The antibody covers a patch of strands and loops on its target, a ChsH2 C-terminal OB-fold domain-containing protein from Pseudomonadota. The patch brings together segments from both ends of the target's sequence and mixes nonpolar side chains with charged groups and exposed backbone.

Target sequence: MKIIKRTDSHIRDTPGGMVLVATQAGGQPAQFPPIEFVHHDQPIEEIELGPTGSLYSFTVVHPGKDKPAYALAMVDFEPGVRAFGRLLFDGSPPAIESRVRVVPFALPDGTPDYAFQEQ

Starting antibody Fv: VH: QVQLQESGPGLVKPSETLSLTCTVSGYSISSGGVWGWIRQPPGKGLEWIGSIFSSGNTYYNPSLKTRVTISVDTSKNQFSLKLSSVTAADTAVYYCARMHPQFYVEGLKLDDETGIWGQGTMVTVSS VL: QSALTQPPSASGSPGQSVTISCTGTSSNVGYGNFVSWYQQHPGKAPKLMIYEVSKRPSGVPDRFSGSKSGNTASLTVSGLQAEDEADYYCSSLASMYQVVFGGGTKLTVL

In silico complex, binder last:
């Protein structure tokens, strides 16, 4: 078996906006992050999540002295896939069940990633 | 103070490859960021060509994607543009830039050090 | 053709205000808060004036302001001064990491 690692296989550009990519294998529930490989005989299907989803929950992380607080959220997408990621907002956090959108977010080393932002 | 400087031939023959290098000083590309190429034909507007993340990930203008390669060399603190099969329509001033992030970049504080462009270099495509 | 539509020109007298529009679609200007404005004097590189719709980089005077409603962003320059005479370009995130520009607006100070 060969493992193929991609830095951006979990995000995708579409005409409707940025989406996440979930995978579904062998009749199992779709999952995010995507599976990069499976048994070579088992087909894998890609399922796009977004560009918007519903805020399920969030928490604010306080990493300690001299480090800024940040928020993490769980977001529900059709078809029933939940994704975990940074939540970005100005001022007050958005209400639970409100709509959020997938937005570009880069890691400190310049690697492309994603976050959620109040719509 | 971050400075960007374009270098490369100012004259390129049709069907050949336009090749430009941007040298970055005052900031290490390996520290992160998004690095872009933008062009402006004489008397015309700005056109984004593409961007490269410090990690090597690239994103290109769909209208140019088949002809464009952008690369980064962190050891030389440079990034480069190659545009193949040029025609007269590719005549323009070419800018390199430390892109203003039109998306959130973790750890990047937007200030006078982001959104900085080089002075530009004119490239003419002519036989 | 530019992905974002700007008026080709705008003008005002010293001390007045002028507003330049930038119209796109729900997949760019209407998508999030990723609109910027650049000022370009003749023969010079563009300078960032507004980012994230309405924020100003350090050193940009507060007489430059930005806003957005739906798929249209606006740059307002109040208290016009002679040095504000330049070309102005809006820019937006079009999709994941892609960037689009407006066609530019030549601002004349009368």
């Amino acid at each position: 078996m060969k493992i193929i690692k991609r830095t951006d296989s979990h995000i995708r550009d579409t005409p409707g906006g940025m989406v996440l990519v979930a995978t579904q294998a062998g009749g199992q529930p779709a999952q995010f992050p995507p599976i990069e490989f499976v048994h070579h005989d088992q087909p894998i299907e890609e399922i796009e999540l977004g560009p918007t989803g519903s805020l399920y929950s969030f928490t604010v992380v306080h990493p300690g002295k001299d480090k800024p607080a940040y928020a993490l959220a769980m977001v529900d997408f059709e078809p029933g896939v939940r994704a975990f990621g940074r939540l970005l907002f100005d001022g007050s956090p958005p209400a639970i069940e409100s709509r959020v959108r997938v937005v570009p977010f880069a890691l400190p080393d310049g690697t492309p990633d994603y976050a959620f932002q109040e719509q | 103070q971050v400075q960007l400087q374009e270098s490369g031939p100012g004259l390129v023959k049709p069907s050949e490859t336009l090749s430009l290098t941007c040298t970055v000083s005052g900031y290490s590309i390996s520290s992160g960021g998004v690095w872009g190429w933008i062009r402006q034909p004489p008397g015309k507007g700005l056109e984004w060509i593409g961007s490269i993340f410090s990690s090597g990930n690239t994103y290109y203008n769909p209208s140019l994607k088949t002809r464009v390669t952008i690369s980064v060399d962190t050891s030389k603190n440079q990034f480069s543009l190659k545009l193949s099969s040029v025609t007269a329509a590719d005549t323009a001033v070419y800018y390199c830039a430390r892109m203003h992030p039109q998306f959130y970049v973790e750890g990047l504080k937007l200030d006078d050090e982001t959104g900085i462009w080089g002075q530009g270099t004119m490239v003419t495509v002519s036989s | 053709q530019s992905a974002l539509t700007q008026p080709p020109s705008a003008s005002g007298s010293p001390g007045q205000s002028v507003t330049i529009s930038c119209t796109g679609t729900s997949s760019n200007v209407g998508y999030g808060n990723f609109v910027s404005w650049y000022q370009q004097h003749p023969g010079k590189a563009p300078k960032l004036m507004i980012y994230e719709v309405s924020k100003r980089p350090s050193g940009v005077p507060d007489r430059f302001s930005g806003s957005k409603s739906g798929n249209t962003a606006s740059l307002t320059v109040s208290g016009l001064q002679a040095e504000d005479e330049a070309d102005y370009y809006c820019s937006s995130l079009a999709s994941m990491y892609q960037v689009v520009f407006g066609g530019g607006t030549k601002l004349t100070v009368l």

All structures and binding outcomes here are computational estimates, and none has been measured. Residues are numbered sequentially along each chain, not by an antibody scheme.

In the starting design, the heavy-chain CDR3 loop pairs with the backbone of target A106, and heavy-chain E106 forms a salt bridge with target R86. Heavy-chain CDR2 lies against target G110 and P112, while the light chain reaches target I11 to M18 and the strand around P104. Each mutant is built on and compared with the current lead, initially this design.

## Mutant 1: heavy-chain G32Y and Y104L

Against the target, heavy-chain G32Y with Y104L is predicted to make for a worse binder. In the lead, heavy-chain G32 only grazes target P108, whereas heavy-chain Y104 rests against target L88, F105 and Q117 and hydrogen-bonds to Q117 and the A106 backbone.

The mutant cannot be placed reliably, so its contacts are unknown. Losing the tyrosine's ring and hydroxyl is a plausible cost, but so is crowding where the glycine was. Neither mutation is kept.

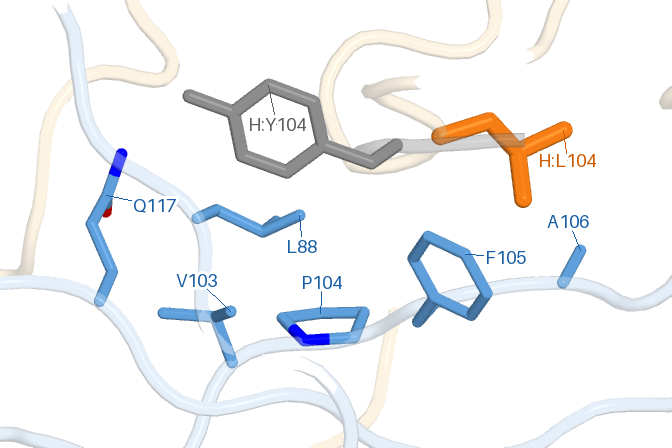
Heavy-chain Y104L is overlaid on the lead's pose near target L88, F105 and Q117, with the old side chain gray, the new one orange and target residues blue. The close-ups each come from a single predicted structure, whose polar contacts are dashed; some don't hold up in repeat predictions, and the text doesn't count them.

## Mutant 2: heavy-chain F103A and light-chain Y97K

With heavy-chain F103A and light-chain Y97K, binding is expected to decrease relative to the current lead. Both original rings touch target P104, and light-chain Y97 also meets target P112 and hydrogen-bonds to the D113 backbone.

No dependable pose emerges. Aromatic faces sit well against proline rings, and a small alanine and a charged lysine probably replace them poorly, though their effects cannot be separated. The lead stands.

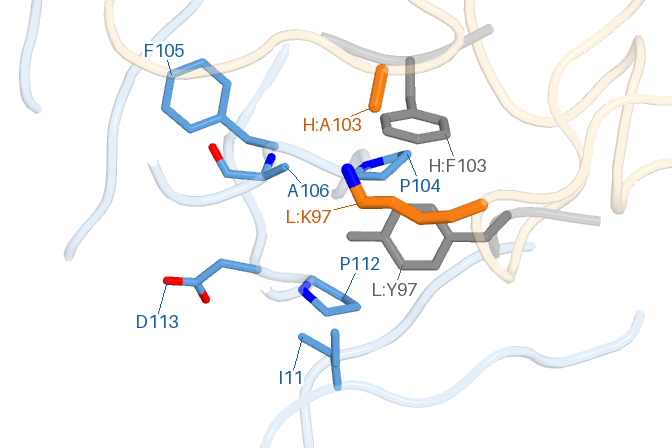
Light-chain Y97K and heavy-chain F103A are shown with target P104, A106, P112 and D113.

## Mutant 3: light-chain Y97F

The light-chain Y97F mutant is predicted to perform better than the current lead. Removing the hydroxyl gives up the hydrogen bond to the target D113 backbone, while the ring stays against target P104 and P112.

A polar group must shed water to enter an interface, and this hydrogen bond may not repay that cost. The mutant becomes the lead.

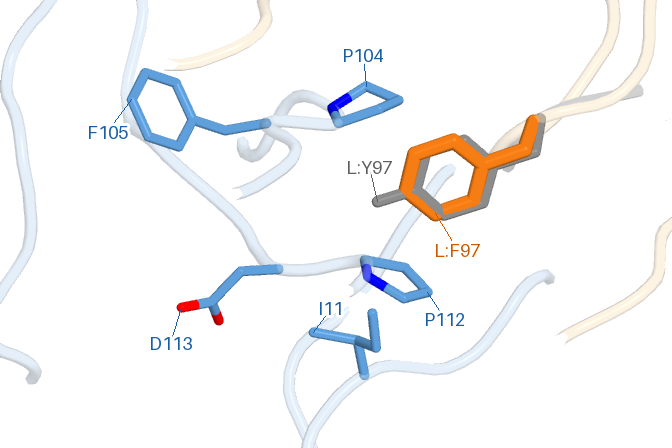
Light-chain Y97F is shown with target P104, P112 and D113.

## Mutant 4: heavy-chain V105I and light-chain V29I

Together, heavy-chain V105I and light-chain V29I make for a better predicted binder. Heavy-chain V105 leans on target A106, whereas the isoleucine only brushes A106 and L107. Light-chain position 29 has no lasting target contact in either form.

Nearby, heavy-chain Y104 gains contact with target V103. The larger side chains may adjust how the loops sit, but the contacts do not clearly explain the gain. Both mutations are carried forward.

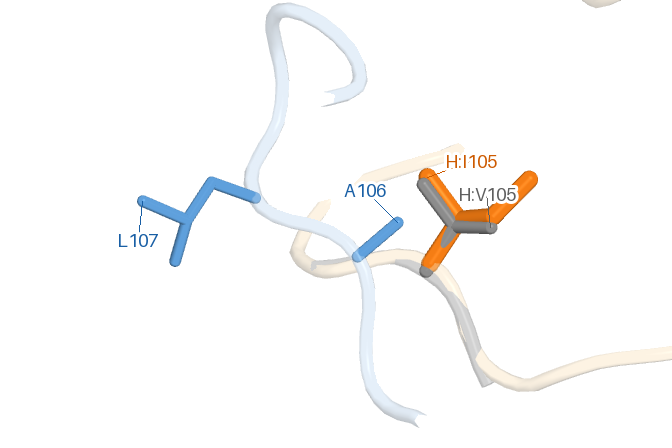
Heavy-chain V105I is shown beside target A106 and L107.

## Mutant 5: heavy-chain F53Y

Once heavy-chain F53Y is introduced, binding is expected to fall below that of the current lead. Either ring lies against target D109 and G110, and the added hydroxyl finds no hydrogen bond with the target.

Elsewhere, contacts form with target A106 and I11, but heavy-chain Y104 loses target V103, and light-chain Y31 loses target P104 and its bond to the V102 backbone. An unpaired hydroxyl or these shifts could be responsible. Phenylalanine stays.

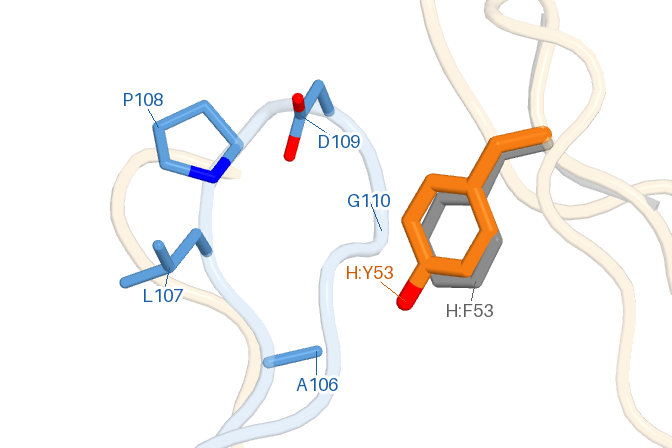
Heavy-chain F53Y is shown with target P108, D109 and G110.

## Mutant 6: light-chain G30K and F97Y

The mutant carrying light-chain G30K and F97Y is computed to perform about on par with the current lead. The lysine loses the glycine's backbone hydrogen bond to target R101. The restored tyrosine keeps target P104 and P112 and bonds to the backbone of F105 and D113, but gives up nonpolar contact with F105 and A106.

Gains and losses may cancel, so this pair does not overturn the earlier single comparison favoring phenylalanine. Neither mutation is adopted.

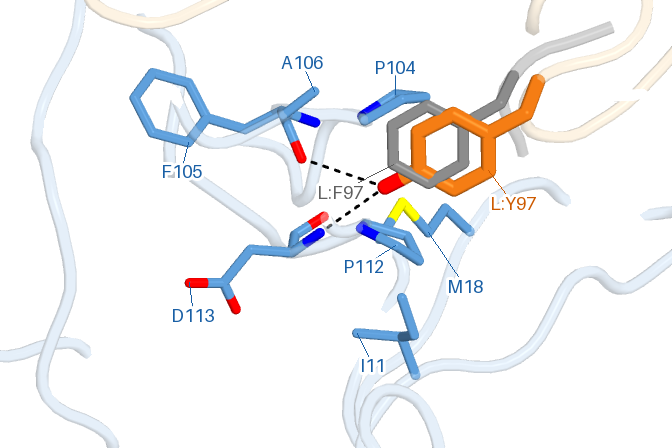
Light-chain F97Y is shown with target P104, F105, P112 and D113.

## Mutant 7: heavy-chain Y59N and light-chain S95K

Heavy-chain Y59N with light-chain S95K is predicted to make for a far worse binder. In the lead, heavy-chain Y59 hydrogen-bonds to the target G110 backbone, and light-chain S95 to target D13. Neither replacement holds a contact, and the antibody adopts a different pose.

Asparagine may be too short, and lysine too long, to preserve those bonds. Placing a positive charge near an aspartate does not guarantee a salt bridge. Both mutations are dropped.

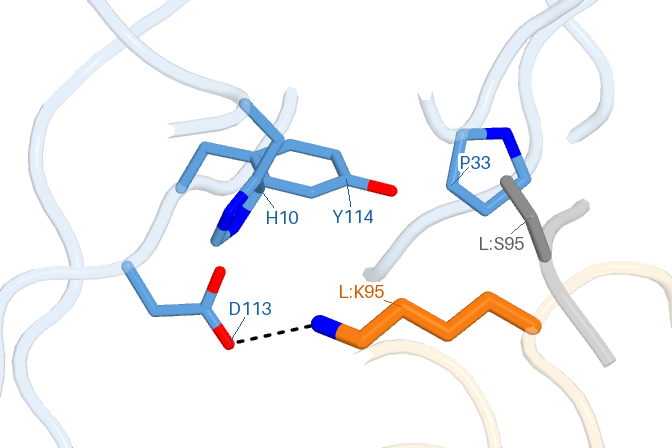
Light-chain S95K is shown near target H10, P33, D113 and Y114, with the old binder laid onto the new pose.

## Mutant 8: light-chain Y31W

With light-chain Y31W, binding is expected to stay roughly level with the current lead. Tryptophan retains the tyrosine's contact with target R101, V103 and P104, but loses G17 and M18 along with the hydrogen bonds to M18, R101 and V102.

Its broader ring, or a new contact between heavy-chain Y59 and target P112, may compensate. The lead keeps tyrosine.

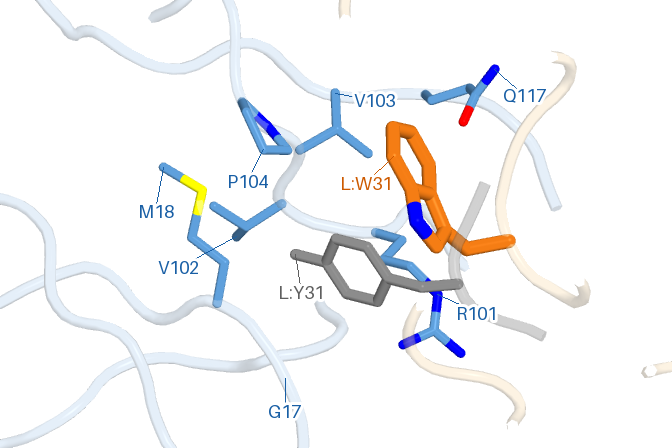
Light-chain Y31W is shown with target M18, R101, V103 and P104.

## Mutant 9: light-chain Y31R

The light-chain Y31R mutant is modelled as performing worse than the current lead. Arginine forms a salt bridge with target D13 and still touches R101, but abandons the tyrosine's hydrogen bonds and its contact with G17, M18, V103 and P104.

Since tryptophan is tolerated without those hydrogen bonds, the likelier cost is the lost aromatic cover over target V103 and P104. The mutation is set aside.

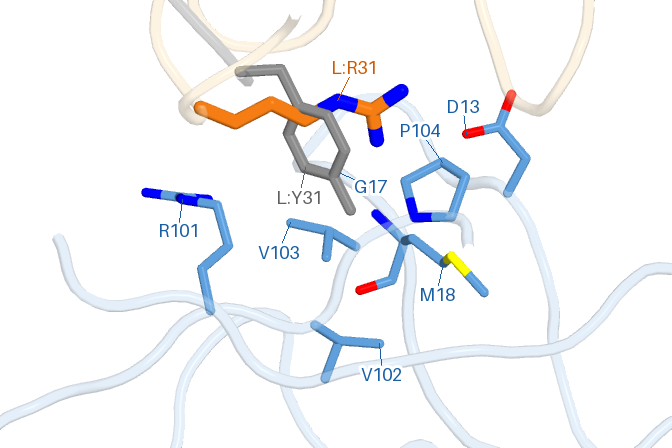
Light-chain Y31R is shown with target D13, R101, V103 and P104.

## Mutant 10: heavy-chain K109P and light-chain M96I

Combining heavy-chain K109P and light-chain M96I makes for a worse predicted binder. Heavy-chain position 109 has no persistent target contact before or after. The isoleucine meets the same target residues as the methionine: I11, R12, D13 and M18.

These direct contacts leave the decline unexplained. Proline or branched isoleucine could alter loop shape, and light-chain Y31 does lose its hold on target V102 and P104. The lead is unchanged.

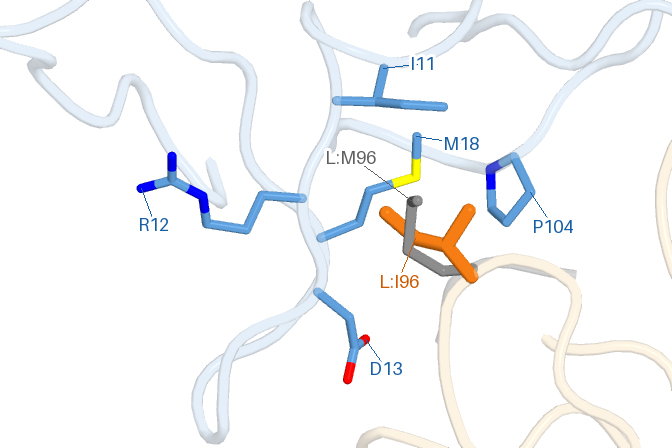
Light-chain M96I is shown with target I11, R12, D13 and M18.

## Mutant 11: heavy-chain S55V and Y104N

With heavy-chain S55V and Y104N, binding is expected to drop sharply relative to the current lead. Heavy-chain S55 hydrogen-bonds to the target D109 backbone, while heavy-chain Y104 spans target L88, V103, F105 and Q117.

The mutant's placement is too uncertain to read contacts from. Valine lacks serine's hydroxyl, and asparagine offers little to a largely nonpolar patch, so either could contribute. Neither is retained.

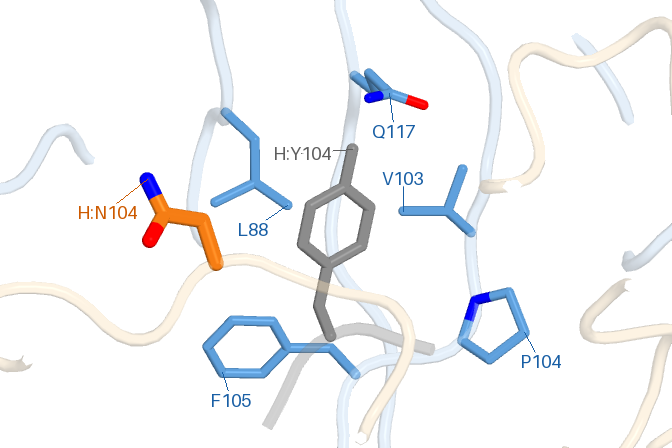
Heavy-chain Y104N is overlaid on the lead's pose near target L88, V103, F105 and Q117.

## Mutant 12: heavy-chain Y104L and light-chain M96Q

The mutant with heavy-chain Y104L and light-chain M96Q is predicted to perform far worse than the current lead. Leucine preserves contact with target L88 and F105 and the backbone bond to A106, but no longer reaches V103 or Q117. Glutamine trades methionine's fit against target I11, R12, D13 and M18 for a backbone hydrogen bond to D13.

Thinner packing at both sites probably matters, although neither mutation is tested alone. Both are discarded.

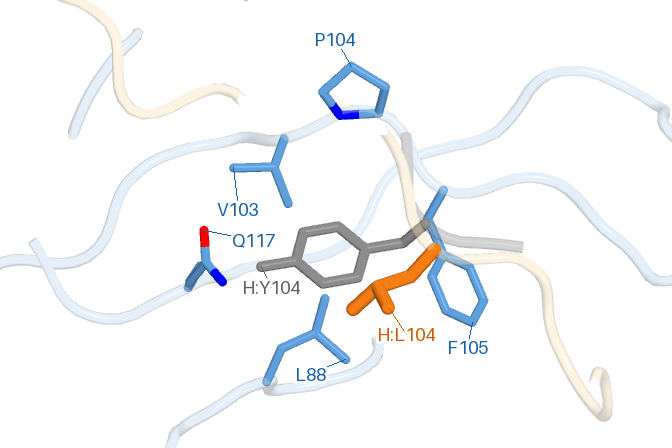
Heavy-chain Y104L is shown with target L88, V103, F105 and Q117.

## Mutant 13: heavy-chain N57I and light-chain V99G

Against the target, heavy-chain N57I with light-chain V99G is computed to make for a better binder. The asparagine touches target G110 and hydrogen-bonds to the D109 backbone. Isoleucine forgoes that bond and lies along D109, G110 and T111, while heavy-chain Y59 gains target P112.

Broader contact with this turn is a plausible benefit. Light-chain position 99 makes no sustained contact either way, but could act through loop shape, so credit belongs to the pair. Both enter the lead.

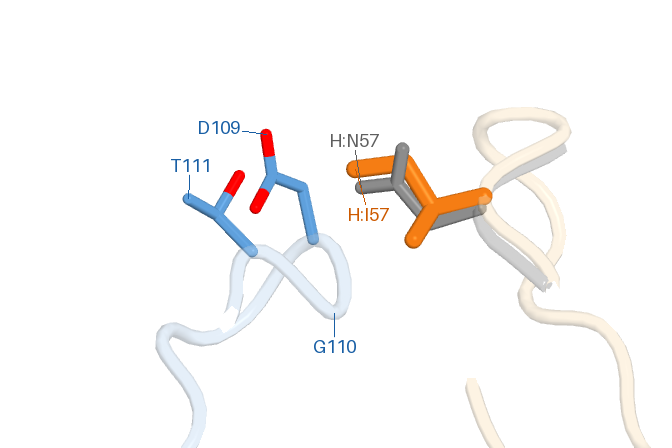
Heavy-chain N57I is shown with target D109, G110 and T111.

## Mutant 14: heavy-chain F53Y

When heavy-chain F53Y is made in this new background, binding is expected to decrease relative to the current lead. The ring still meets target D109 and G110 without adding a hydrogen bond, and heavy-chain I105 gains contact with target A106.

This time nothing is lost elsewhere, which points toward the hydroxyl itself as the cost. Phenylalanine is retained.

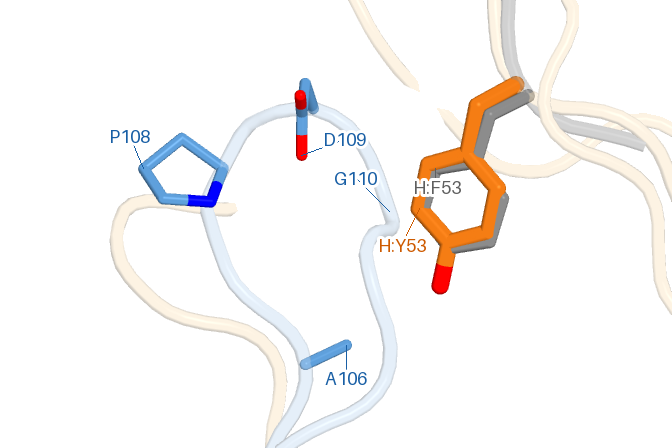
Heavy-chain F53Y is shown with target A106, P108, D109 and G110.

## Mutant 15: heavy-chain I57Q and Y59I

The mutant bearing heavy-chain I57Q and Y59I is predicted to perform far worse than the current lead. Heavy-chain I57 covers target D109 to T111, while heavy-chain Y59 touches target P112 and bonds to the G110 backbone.

No trustworthy pose is obtained. Glutamine may cover the turn less well, and isoleucine lacks tyrosine's reach and hydroxyl, but the contribution of each is unknown. Neither is kept.

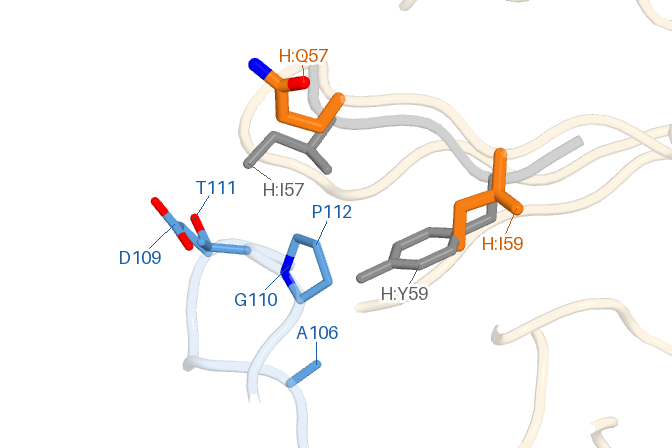
Heavy-chain I57Q and Y59I are overlaid on the lead's pose near target D109, G110, T111 and P112.

## The resulting design

The best design is mutant 13, which carries heavy-chain N57I and V105I and light-chain V29I, Y97F and V99G. It is predicted to bind far better than the start, with a confidently modelled interface.

Final sequence: VH: QVQLQESGPGLVKPSETLSLTCTVSGYSISSGGVWGWIRQPPGKGLEWIGSIFSSGITYYNPSLKTRVTISVDTSKNQFSLKLSSVTAADTAVYYCARMHPQFYIEGLKLDDETGIWGQGTMVTVSS VL: QSALTQPPSASGSPGQSVTISCTGTSSNIGYGNFVSWYQQHPGKAPKLMIYEVSKRPSGVPDRFSGSKSGNTASLTVSGLQAEDEADYYCSSLASMFQGVFGGGTKLTVL

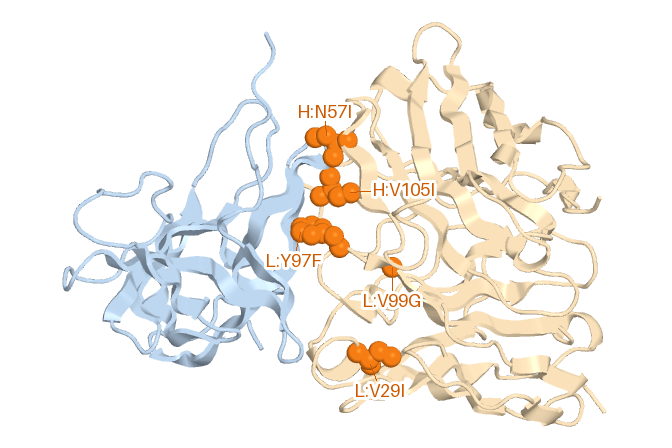
The whole final complex shows the target in pale blue and the binder in pale orange, with side chains that differ from the start as orange spheres.

## What this target wants

The predictions favor aromatic cover over the target's nonpolar surface: tyrosine at heavy-chain 104 against target L88 and F105, phenylalanine at light-chain 97 against target P104 and P112, and tyrosine or tryptophan at light-chain 31. Along target D109 to P112, they favor nonpolar heavy-chain F53 and I57, with heavy-chain S55 and Y59 supplying hydrogen bonds to the backbone.

The favored design also keeps small, polar light-chain S95 at target D13 and flexible, nonpolar light-chain M96 beside target I11 and M18. Heavy-chain E106 retains its salt bridge to target R86 and backbone pairing with target A106, though no mutant tests it.

Single mutations argue against a hydroxyl on the ring at heavy-chain 53 or light-chain 97, and against arginine at light-chain 31. With less certainty, because the mutations come in pairs, the predictions also disfavor shrinking the interface aromatics or replacing well-fitted nonpolar side chains with polar or charged ones.